# Designing a nanobody against a helix-turn-helix transcriptional regulator

The target is a helix-turn-helix transcriptional regulator from Pseudomonadota: MENYSCFALDRTFAALSEPTRRTILNQLVRGQEVTVTELARHLPIKLPTVLKHLNVLTQAGLVEREKRGRTVRVRLTPDPLKEAADWLTRYEGFWTQSLDRLTEIAEAREDAKRSSERKSPPKARGRS

The starting nanobody, numbered sequentially along its chain, is: EVQLVESGGGLVQAGGSLRLSCVASGITINNHIMAWYRQPPGNERDWVATILGLWTDYADSVKGRFTVSRDNAKNTLYLQMNSLEPEDTATYYCWDMHYRIWGQGTLVTVSS

Predicted structure:
Amino acid sequence: MENYSCFALDRTFAALSEPTRRTILNQLVRGQEVTVTELARHLPIKLPTVLKHLNVLTQAGLVEREKRGRTVRVRLTPDPLKEAADWLTRYEGFWTQSLDRLTEIAEAREDAKRSSERKSPPKARGRS
Amino acid sequence: EVQLVESGGGLVQAGGSLRLSCVASGITINNHIMAWYRQPPGNERDWVATILGLWTDYADSVKGRFTVSRDNAKNTLYLQMNSLEPEDTATYYCWDMHYRIWGQGTLVTVSS
């Protein structure tokens, strides 16, 4: 059952709207799991700030964290990204169709312009 | 039963091309985040490429040479590998992030 009320999708897009959080997610789509330490090593920010971002991602349902001994592992929970992608894909056909129509209008204008030039009094008036 | 089955591996000369397939059964992979990994002989699995919808990303070592794609109608993930180098020799694995399952792998050997 679809659980994408405005709240769930809103949290997903809000989480995605920040560049550092997108960088974190890109790392998680490249791997199975990473430790918080490994993640922080590849970011130009301090650990407390990394943890703030991870909290936002966790609240959006995009990551989960698991303590294993002395380490905390982070992995992607991918369903909200799939649902955001599904939502965007609904509009892909709309934009493609609208761009195709705009292209057809532009080409028709160019064809009409060329036809008008052929029907216009030719330079032959000036040549003759 | 849920499984991923890779195919298309084999022996190829350097500079050659191969297309790997990963057929899913028992699940539908539409809009799943899916990835290709490879395990060179004697090494750990390395990430190769990921696909999410129309978004794709690649390891630096394969960027520009490999293309990941998906055919939802055939429930199949592909990896087109061009300009193969001996360093690309590995067993290639398909991964579905939603079900957290691996395929059995397909061996690619690139000879000089």

All structures and effects on binding are computed, and none has been tested by experiment.

1. Problem: The binder's D57, in CDR2, forms a salt bridge with target R30, and its W95, in CDR3, rests against target Q32. What do the swaps D57->G and W95->Y do? Solution: Predicted binding is about the same, so the starting nanobody remains the template, the best design so far. G57 makes no lasting contact, Y95 lies against target G31, and binder M97 trades target L76 for R30 and G31. The salt bridge seems dispensable, unless the new contacts offset its loss.

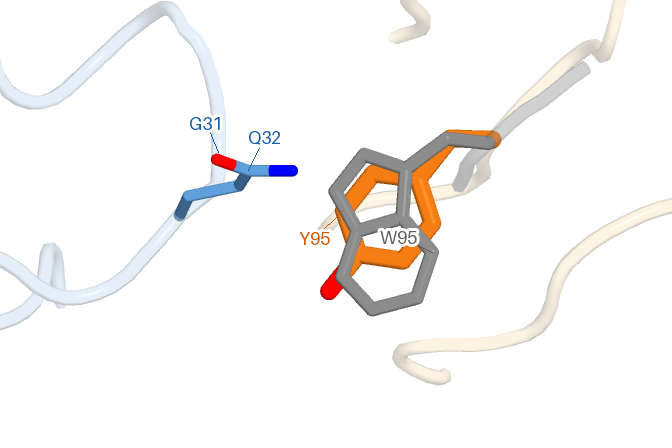
W95->Y near target G31 and Q32, with the old side chain gray, the new one orange and target residues blue. Throughout, dashed lines are the polar contacts of just the one model drawn; only those that persist from model to model count as bonds in the text.

2. Problem: In CDR2, T56 has no stable contact, while D57 pairs with target R30. How does a design with T56->R and D57->W fare? Solution: It ranks better and becomes the template. W57 hydrogen-bonds to target N26 and covers V29. Binder T50 and L52 gain contacts with target V29 and A85, respectively, and binder W55 moves from V29 to target L88. Since R56 stays clear of the target, the likelier contributor is tryptophan, whose ring can both shield a nonpolar side chain and donate a hydrogen bond.

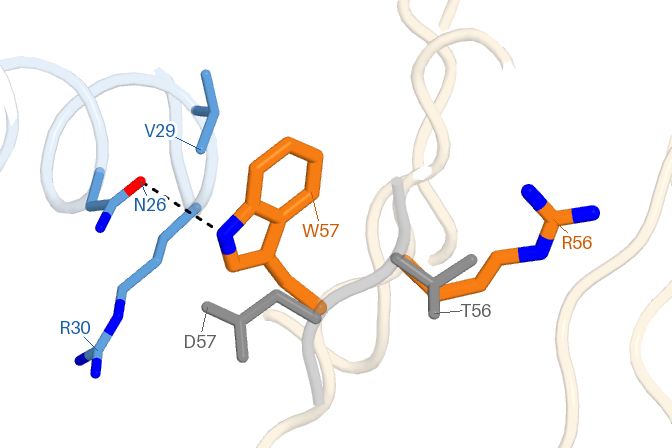
D57->W and T56->R, with target N26, V29 and R30.

3. Problem: Binder L52 touches L81 and A85 on a target helix, and binder W55 touches L88 farther along it. What follows from the CDR2 swaps L52->F and W55->F? Solution: Predicted affinity increases, and both swaps carry forward. F52 keeps the leucine's partners, F55 has no regular partner, and binder N31 now also meets target A85. The loop may fit the helix more comfortably, but the contacts do not clearly explain the gain.

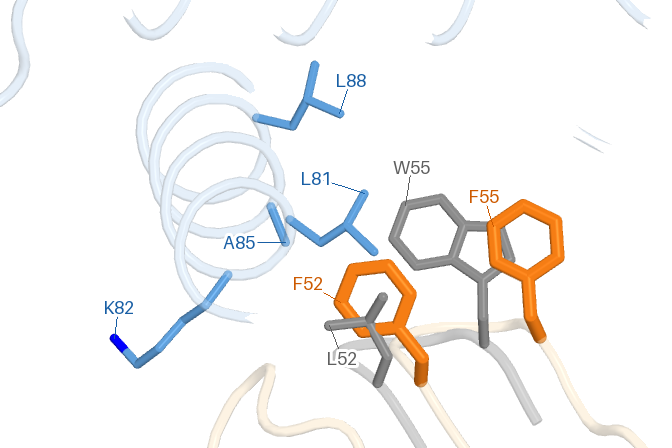
L52->F and W55->F, with target L81, K82, A85 and L88.

4. Problem: Binder N30 grazes target K82, F52 sits against target L81 and A85, and binder R56 and Y99 make no persistent contact. What happens with N30->K, F52->G, R56->T and Y99->K? Solution: This design is expected to be a stronger binder and is the new template. G52 gives up the helix contacts, K30 still only grazes K82, and T56 and K99 stay off the target, while binder W95 gains target G31. The cause is unclear, but position 52 evidently needs no large side chain here.

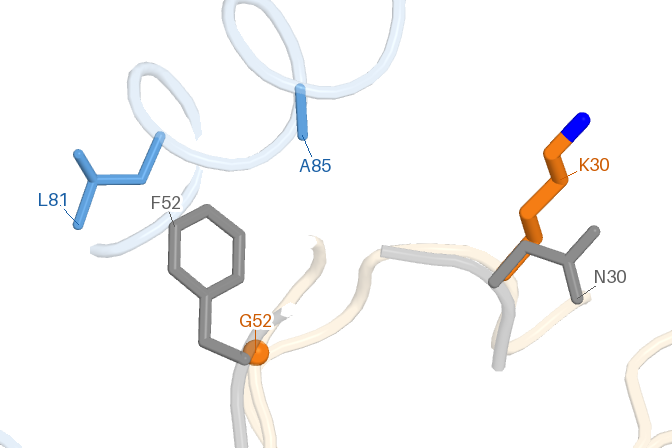
F52->G and N30->K, with target L81 and A85.

5. Problem: Binder W57 engages target N26 and V29, binder K30 and G53 skim target K82 and A85, and binder K99 has no steady partner. What is the effect of K30->R, G53->P, W57->D and K99->Y? Solution: Predicted binding is weaker, and the template stays. D57 recovers the salt bridge to target R30 and P53 presses on A85, but binder I33 loses target L81 and binder Y37 loses its hydrogen bond to the target R30 backbone. The charge pair may be a poor substitute for tryptophan, and proline may also strain CDR2.

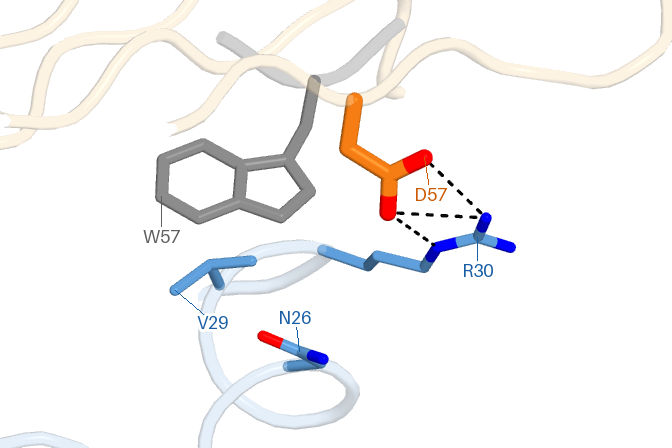
W57->D, with target N26, V29 and R30.

6. Problem: Binder K30 brushes target K82, and N31 touches target A85 and hydrogen-bonds to D86. Binder T50 touches target V29 and bonds to its backbone, while M97 nestles among target V29, L76 and P78. What do K30->V, N31->F, T50->G and M97->L bring? Solution: The design ranks far worse, with no reliable bound arrangement. Removing the hydrogen-bonding side chains at 31 and 50 is a plausible cause, though no swap is isolated.

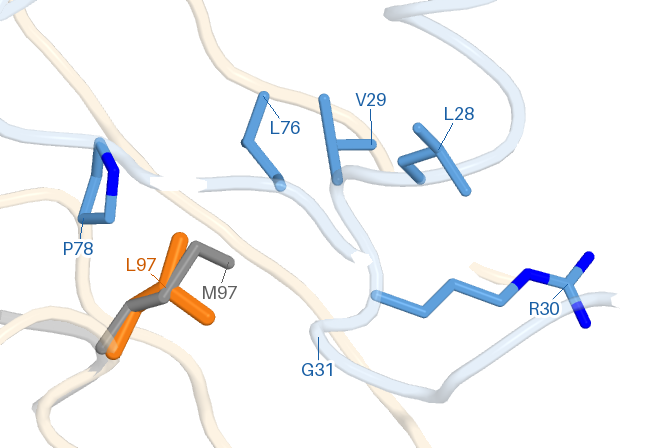
M97->L laid onto the template's pose, with target L28, V29, R30, G31, L76 and P78.

7. Problem: Binder L54 lightly touches target L88 and T89, and binder M97 lies on the target's nonpolar V29, L76 and P78. How do L54->P and M97->N compare with the template? Solution: Predicted affinity decreases sharply, and the binder cannot be placed with confidence. Asparagine's short, polar side chain probably suits that patch poorly, and proline may reshape CDR2.

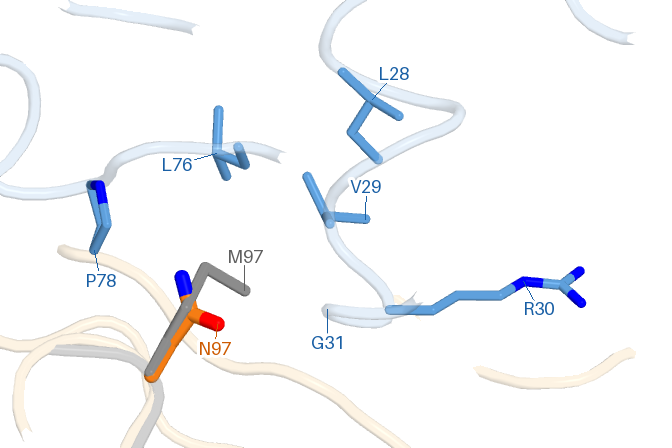
M97->N overlaid on the template's pose, among target V29, G31, L76 and P78.

8. Problem: Binder N31 bonds to target D86, G53 skims target A85, M97 covers the nonpolar patch, and R100 lies against target R75 despite their shared positive charge. What comes of N31->S, G53->D, M97->F and R100->K? Solution: A much weaker binder is expected, and its position on the target is uncertain. Serine may fall short of D86, or the rigid phenyl ring may fit badly, but the four effects cannot be separated.

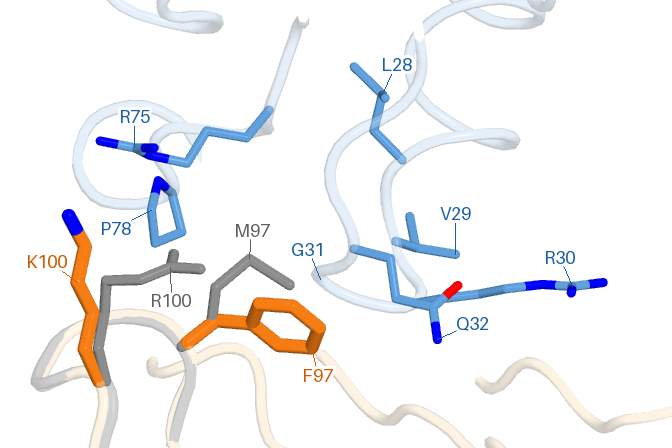
M97->F and R100->K in the template's pose, with target V29, G31, Q32, R75 and P78.

9. Problem: In CDR1, N31 meets target A85 and D86, and I33 meets target P78 and L81. In CDR2, T50 holds target V29, and L54 brushes target L88 and T89. Where do N31->S, I33->P, T50->E and L54->I leave the design? Solution: It ranks far below the template and yields no trustworthy complex. Proline could distort CDR1, and glutamate would put a charge where a small hydroxyl group meets the target backbone.

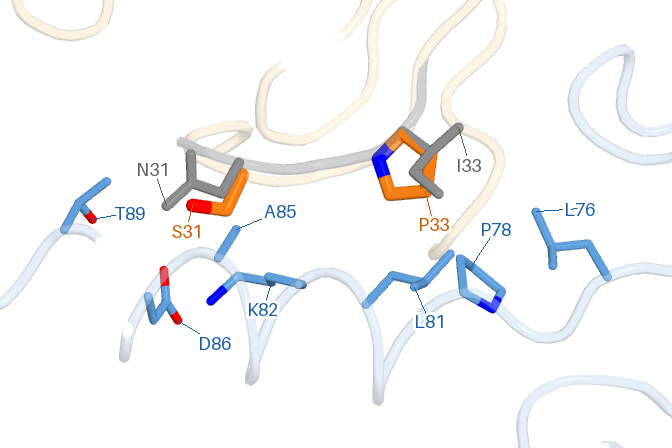
N31->S and I33->P laid onto the template's pose, with target P78, L81, K82, A85 and D86.

10. Problem: Binder H32, T50 and W95 contact target K82, V29 and G31, respectively. Binder H98 touches target P78 and K82 and hydrogen-bonds to D79. What results from H32->D, T50->L, W95->E and H98->F? Solution: Predicted binding is far weaker, and no dependable pose emerges. Leucine and phenylalanine cannot make the side-chain hydrogen bonds of T50 and H98, and the two new acids may be costly to bury.

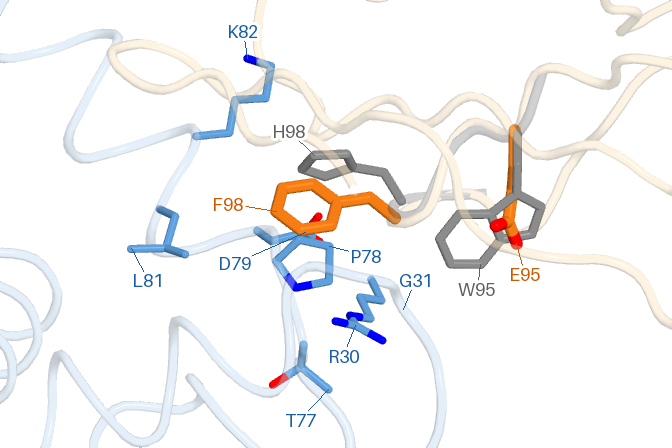
H98->F and W95->E in the template's pose, with target R30, G31, P78, D79 and K82.

11. Problem: Binder K30 grazes target K82, F55 has no lasting contact, W57 meets target N26 and V29, and H98 meets target P78, D79 and K82. What about K30->N, F55->W, W57->D and H98->F? Solution: The modelled interface deteriorates badly, leaving the binder's placement in doubt. The first three swaps restore starting residues that were compatible with a defined complex. Suspicion therefore falls on H98->F, which removes the hydrogen-bond partner of target D79, although it is not tested alone.

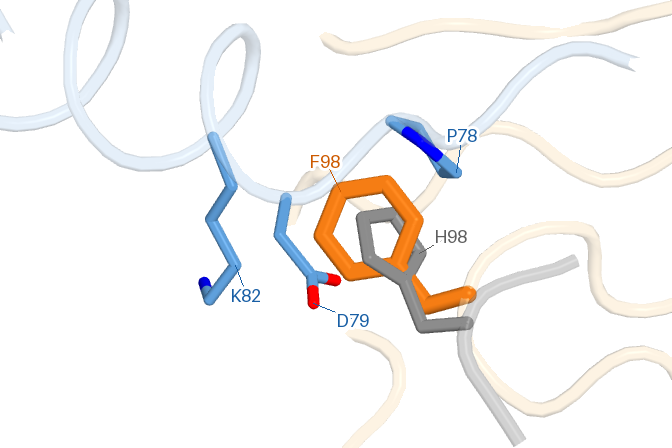
H98->F, with target P78, D79 and K82.

12. Problem: Binder T50 hydrogen-bonds to the backbone of target V29, and binder L54 just reaches target L88 and T89. How do T50->V and L54->P turn out? Solution: Predicted affinity decreases greatly, and the model gives no convincing complex. Valine has nearly threonine's shape but lacks its hydroxyl, which suggests that the hydrogen bond matters. However, P54 also appears in design 7 and could be responsible.

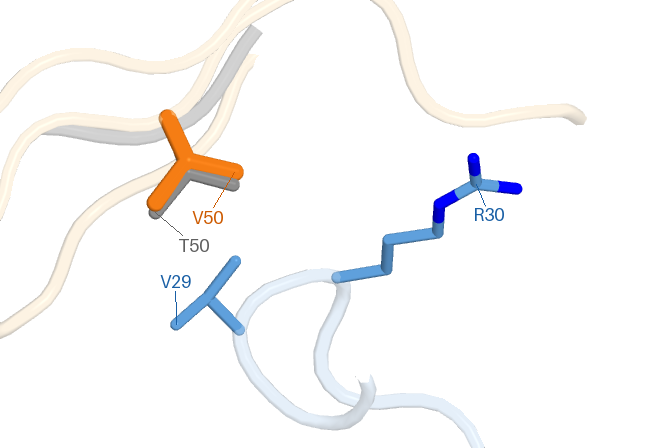
T50->V overlaid on the template's pose, beside target V29 and R30.

13. Problem: Binder W57 bonds to target N26 and covers V29, while binder M97 spans target V29, L76 and P78. What do W57->L and M97->Y do? Solution: The design ranks about level with the template, which is kept. L57 touches N26 without a hydrogen bond. Y97 retains methionine's partners and hydrogen-bonds to the backbone of target V29 and G31, while binder Y37 loses its bond to target R30. Tyrosine's hydroxyl, absent from the phenylalanine of design 8, may compensate for the losses.

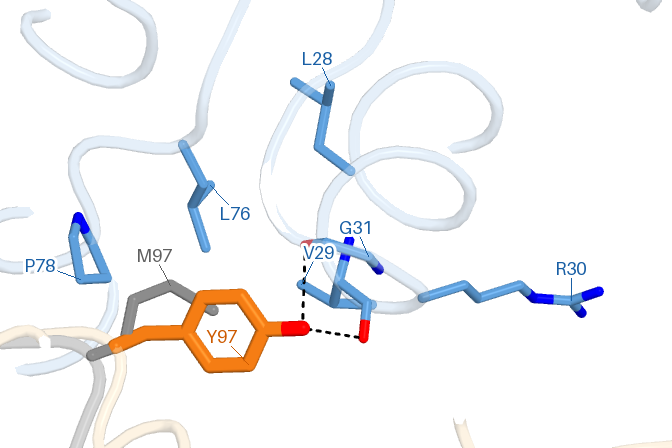
M97->Y, with target L28, V29, R30, G31, L76 and P78.

14. Problem: Binder F55 makes no regular contact, and W57 engages target N26 and V29. What is predicted for F55->W with W57->E? Solution: The design is expected to be a weaker binder. Both new residues touch V29, and E57 forms a salt bridge with target R30. However, R30 now lies near the binder's positive K63 and loses its backbone bond to binder Y37, and binder M97 loses target V29. As in design 5, an acid at 57 seems to gain its charge pair at the expense of more useful contacts.

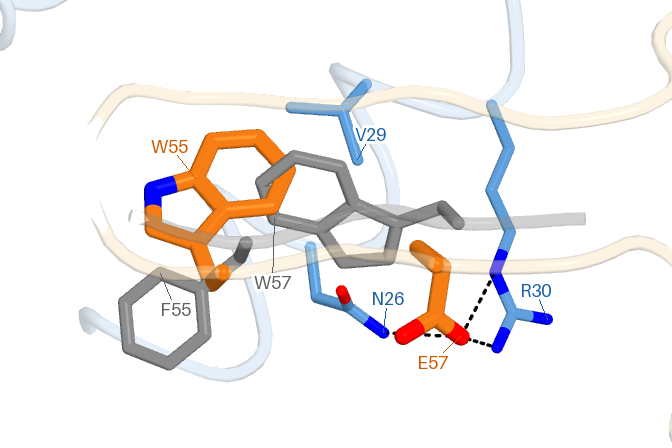
W57->E and F55->W, with target N26, V29 and R30.

15. Problem: Binder T50 and M97 both contact target V29, and M97 also reaches target L76 and P78. How does the pair T50->I and M97->L fare? Solution: Predicted binding is much weaker, with no well-defined pose. Isoleucine cannot supply threonine's hydrogen bond, and branched leucine may fit less well than flexible methionine. Either or both could account for the drop.

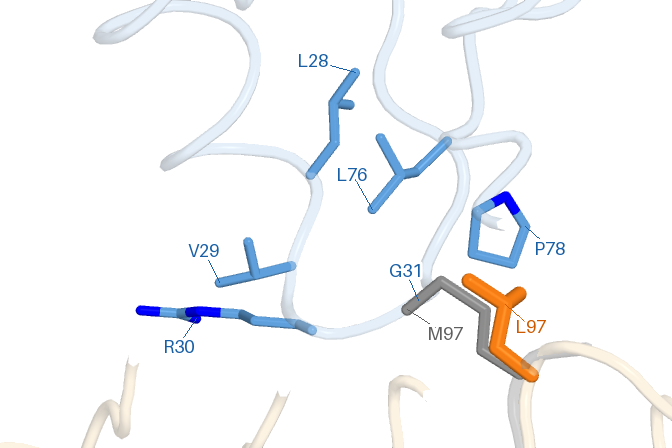
M97->L in the template's pose, among target V29, G31, L76 and P78.

16. Problem: Binder L54 skims target L88 and T89, and R100, in CDR3, sits against the like-charged target R75. What follows from L54->V and R100->Q? Solution: The design ranks far worse. Neither new residue keeps a stable contact. Removing a repulsion might seem helpful, but arginines can stack their flat ends together, and such contact may outweigh the charge penalty. The light touch of L54 could also matter.

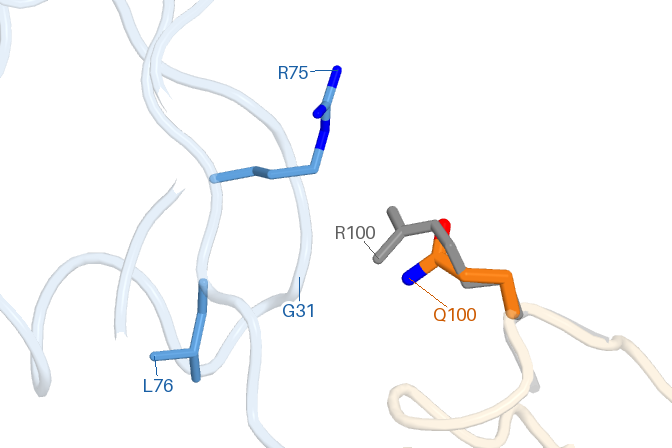
R100->Q, with target G31, R75 and L76.

17. Problem: Binder H32 leans on target K82, and binder R100 on target R75. What happens with H32->R and R100->L? Solution: The modelled interface deteriorates greatly. The binder shifts on the target, L100 finds no steady partner, and binder T50 loses its close packing against target V29. R32 still touches K82, but brings two positive charges together. That pairing or the loss of R100 may drive the shift.

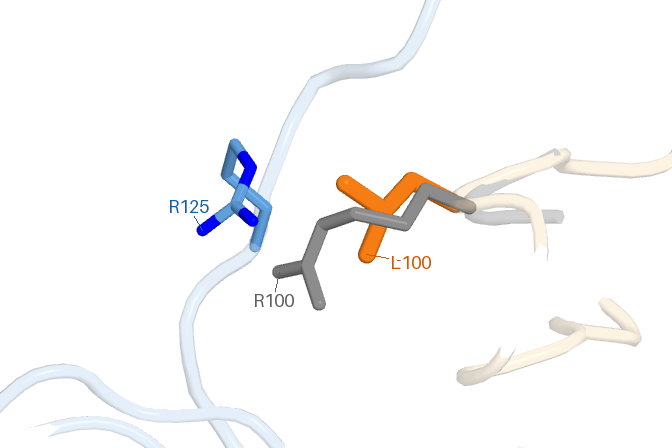
R100->L, with the template overlaid on this design's pose and target R125 drawn.

18. Problem: Binder I33 lies against target P78 and L81, and binder L54 brushes target L88 and T89. What is the effect of I33->E and L54->S? Solution: Predicted affinity decreases steeply, and no bound position is reliable. Glutamate would face a nonpolar surface that offers little to balance its charge, a likely penalty to which the loss of L54 may add.

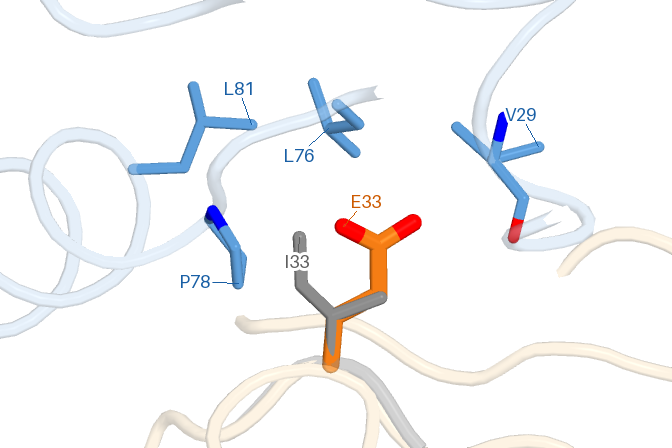
I33->E laid onto the template's pose, with target V29, L76, P78 and L81.

19. Problem: Binder N31 touches target A85 and hydrogen-bonds to D86, while binder I33 meets target P78 and L81. How do N31->K and I33->W turn out? Solution: The design is expected to be a far weaker binder. W33 keeps both partners and adds target L76, but K31 leaves A85 and D86 and only grazes target K82, and binder W95 loses target G31. The lost hydrogen bond, or crowding by the large ring, may outweigh the added contact.

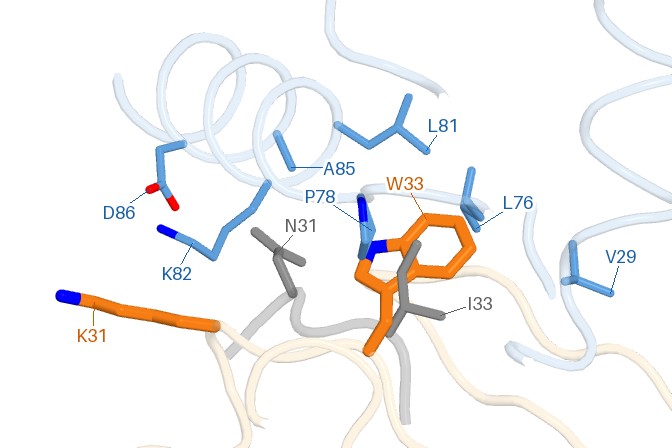
I33->W and N31->K, with target L76, P78, L81, K82, A85 and D86.

The best overall is design 4, which differs from the start by N30->K, L52->G, W55->F, D57->W and Y99->K. It ranks far better than the starting nanobody, and its interface is predicted with confidence.

Its sequence is: EVQLVESGGGLVQAGGSLRLSCVASGITIKNHIMAWYRQPPGNERDWVATIGGLFTWYADSVKGRFTVSRDNAKNTLYLQMNSLEPEDTATYYCWDMHKRIWGQGTLVTVSS

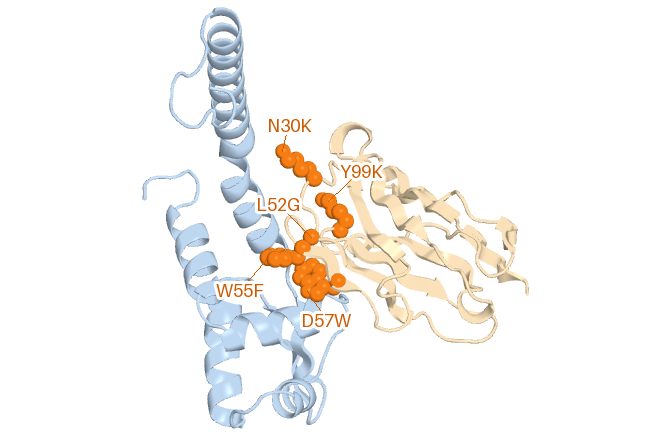
The whole final complex, with the target pale blue, the binder pale orange and the side chains that differ from the start as orange spheres.

The predictions favor a binder that covers the target's nonpolar V29, L76, P78 and L81 and makes hydrogen bonds around them. Binder I33 and M97 supply much of the cover, and tryptophan at 57 both shields target V29 and bonds to N26. Tyrosine at 97 together with leucine at 57 does about as well. The favored polar side chains are N31 for target D86, the small hydroxyl-bearing T50 for the target V29 backbone, and H98 for target D79. Binder H32 and R100 add contact with target K82 and R75, while binder Y37, W47 and W95 hold the target loop at R30 and G31. Position 52 needs no bulk.

The predictions disfavor an acid in place of binder W57, a charge, proline or bulky ring at 33, and the loss of hydrogen-bonding groups at 31, 50 or 98. Every design that replaces H32, L54 or R100 also ranks far worse, so a faint contact or a nearby like charge is not enough reason to remove a residue. Because the swaps always come in groups, each preference for a single position remains an inference.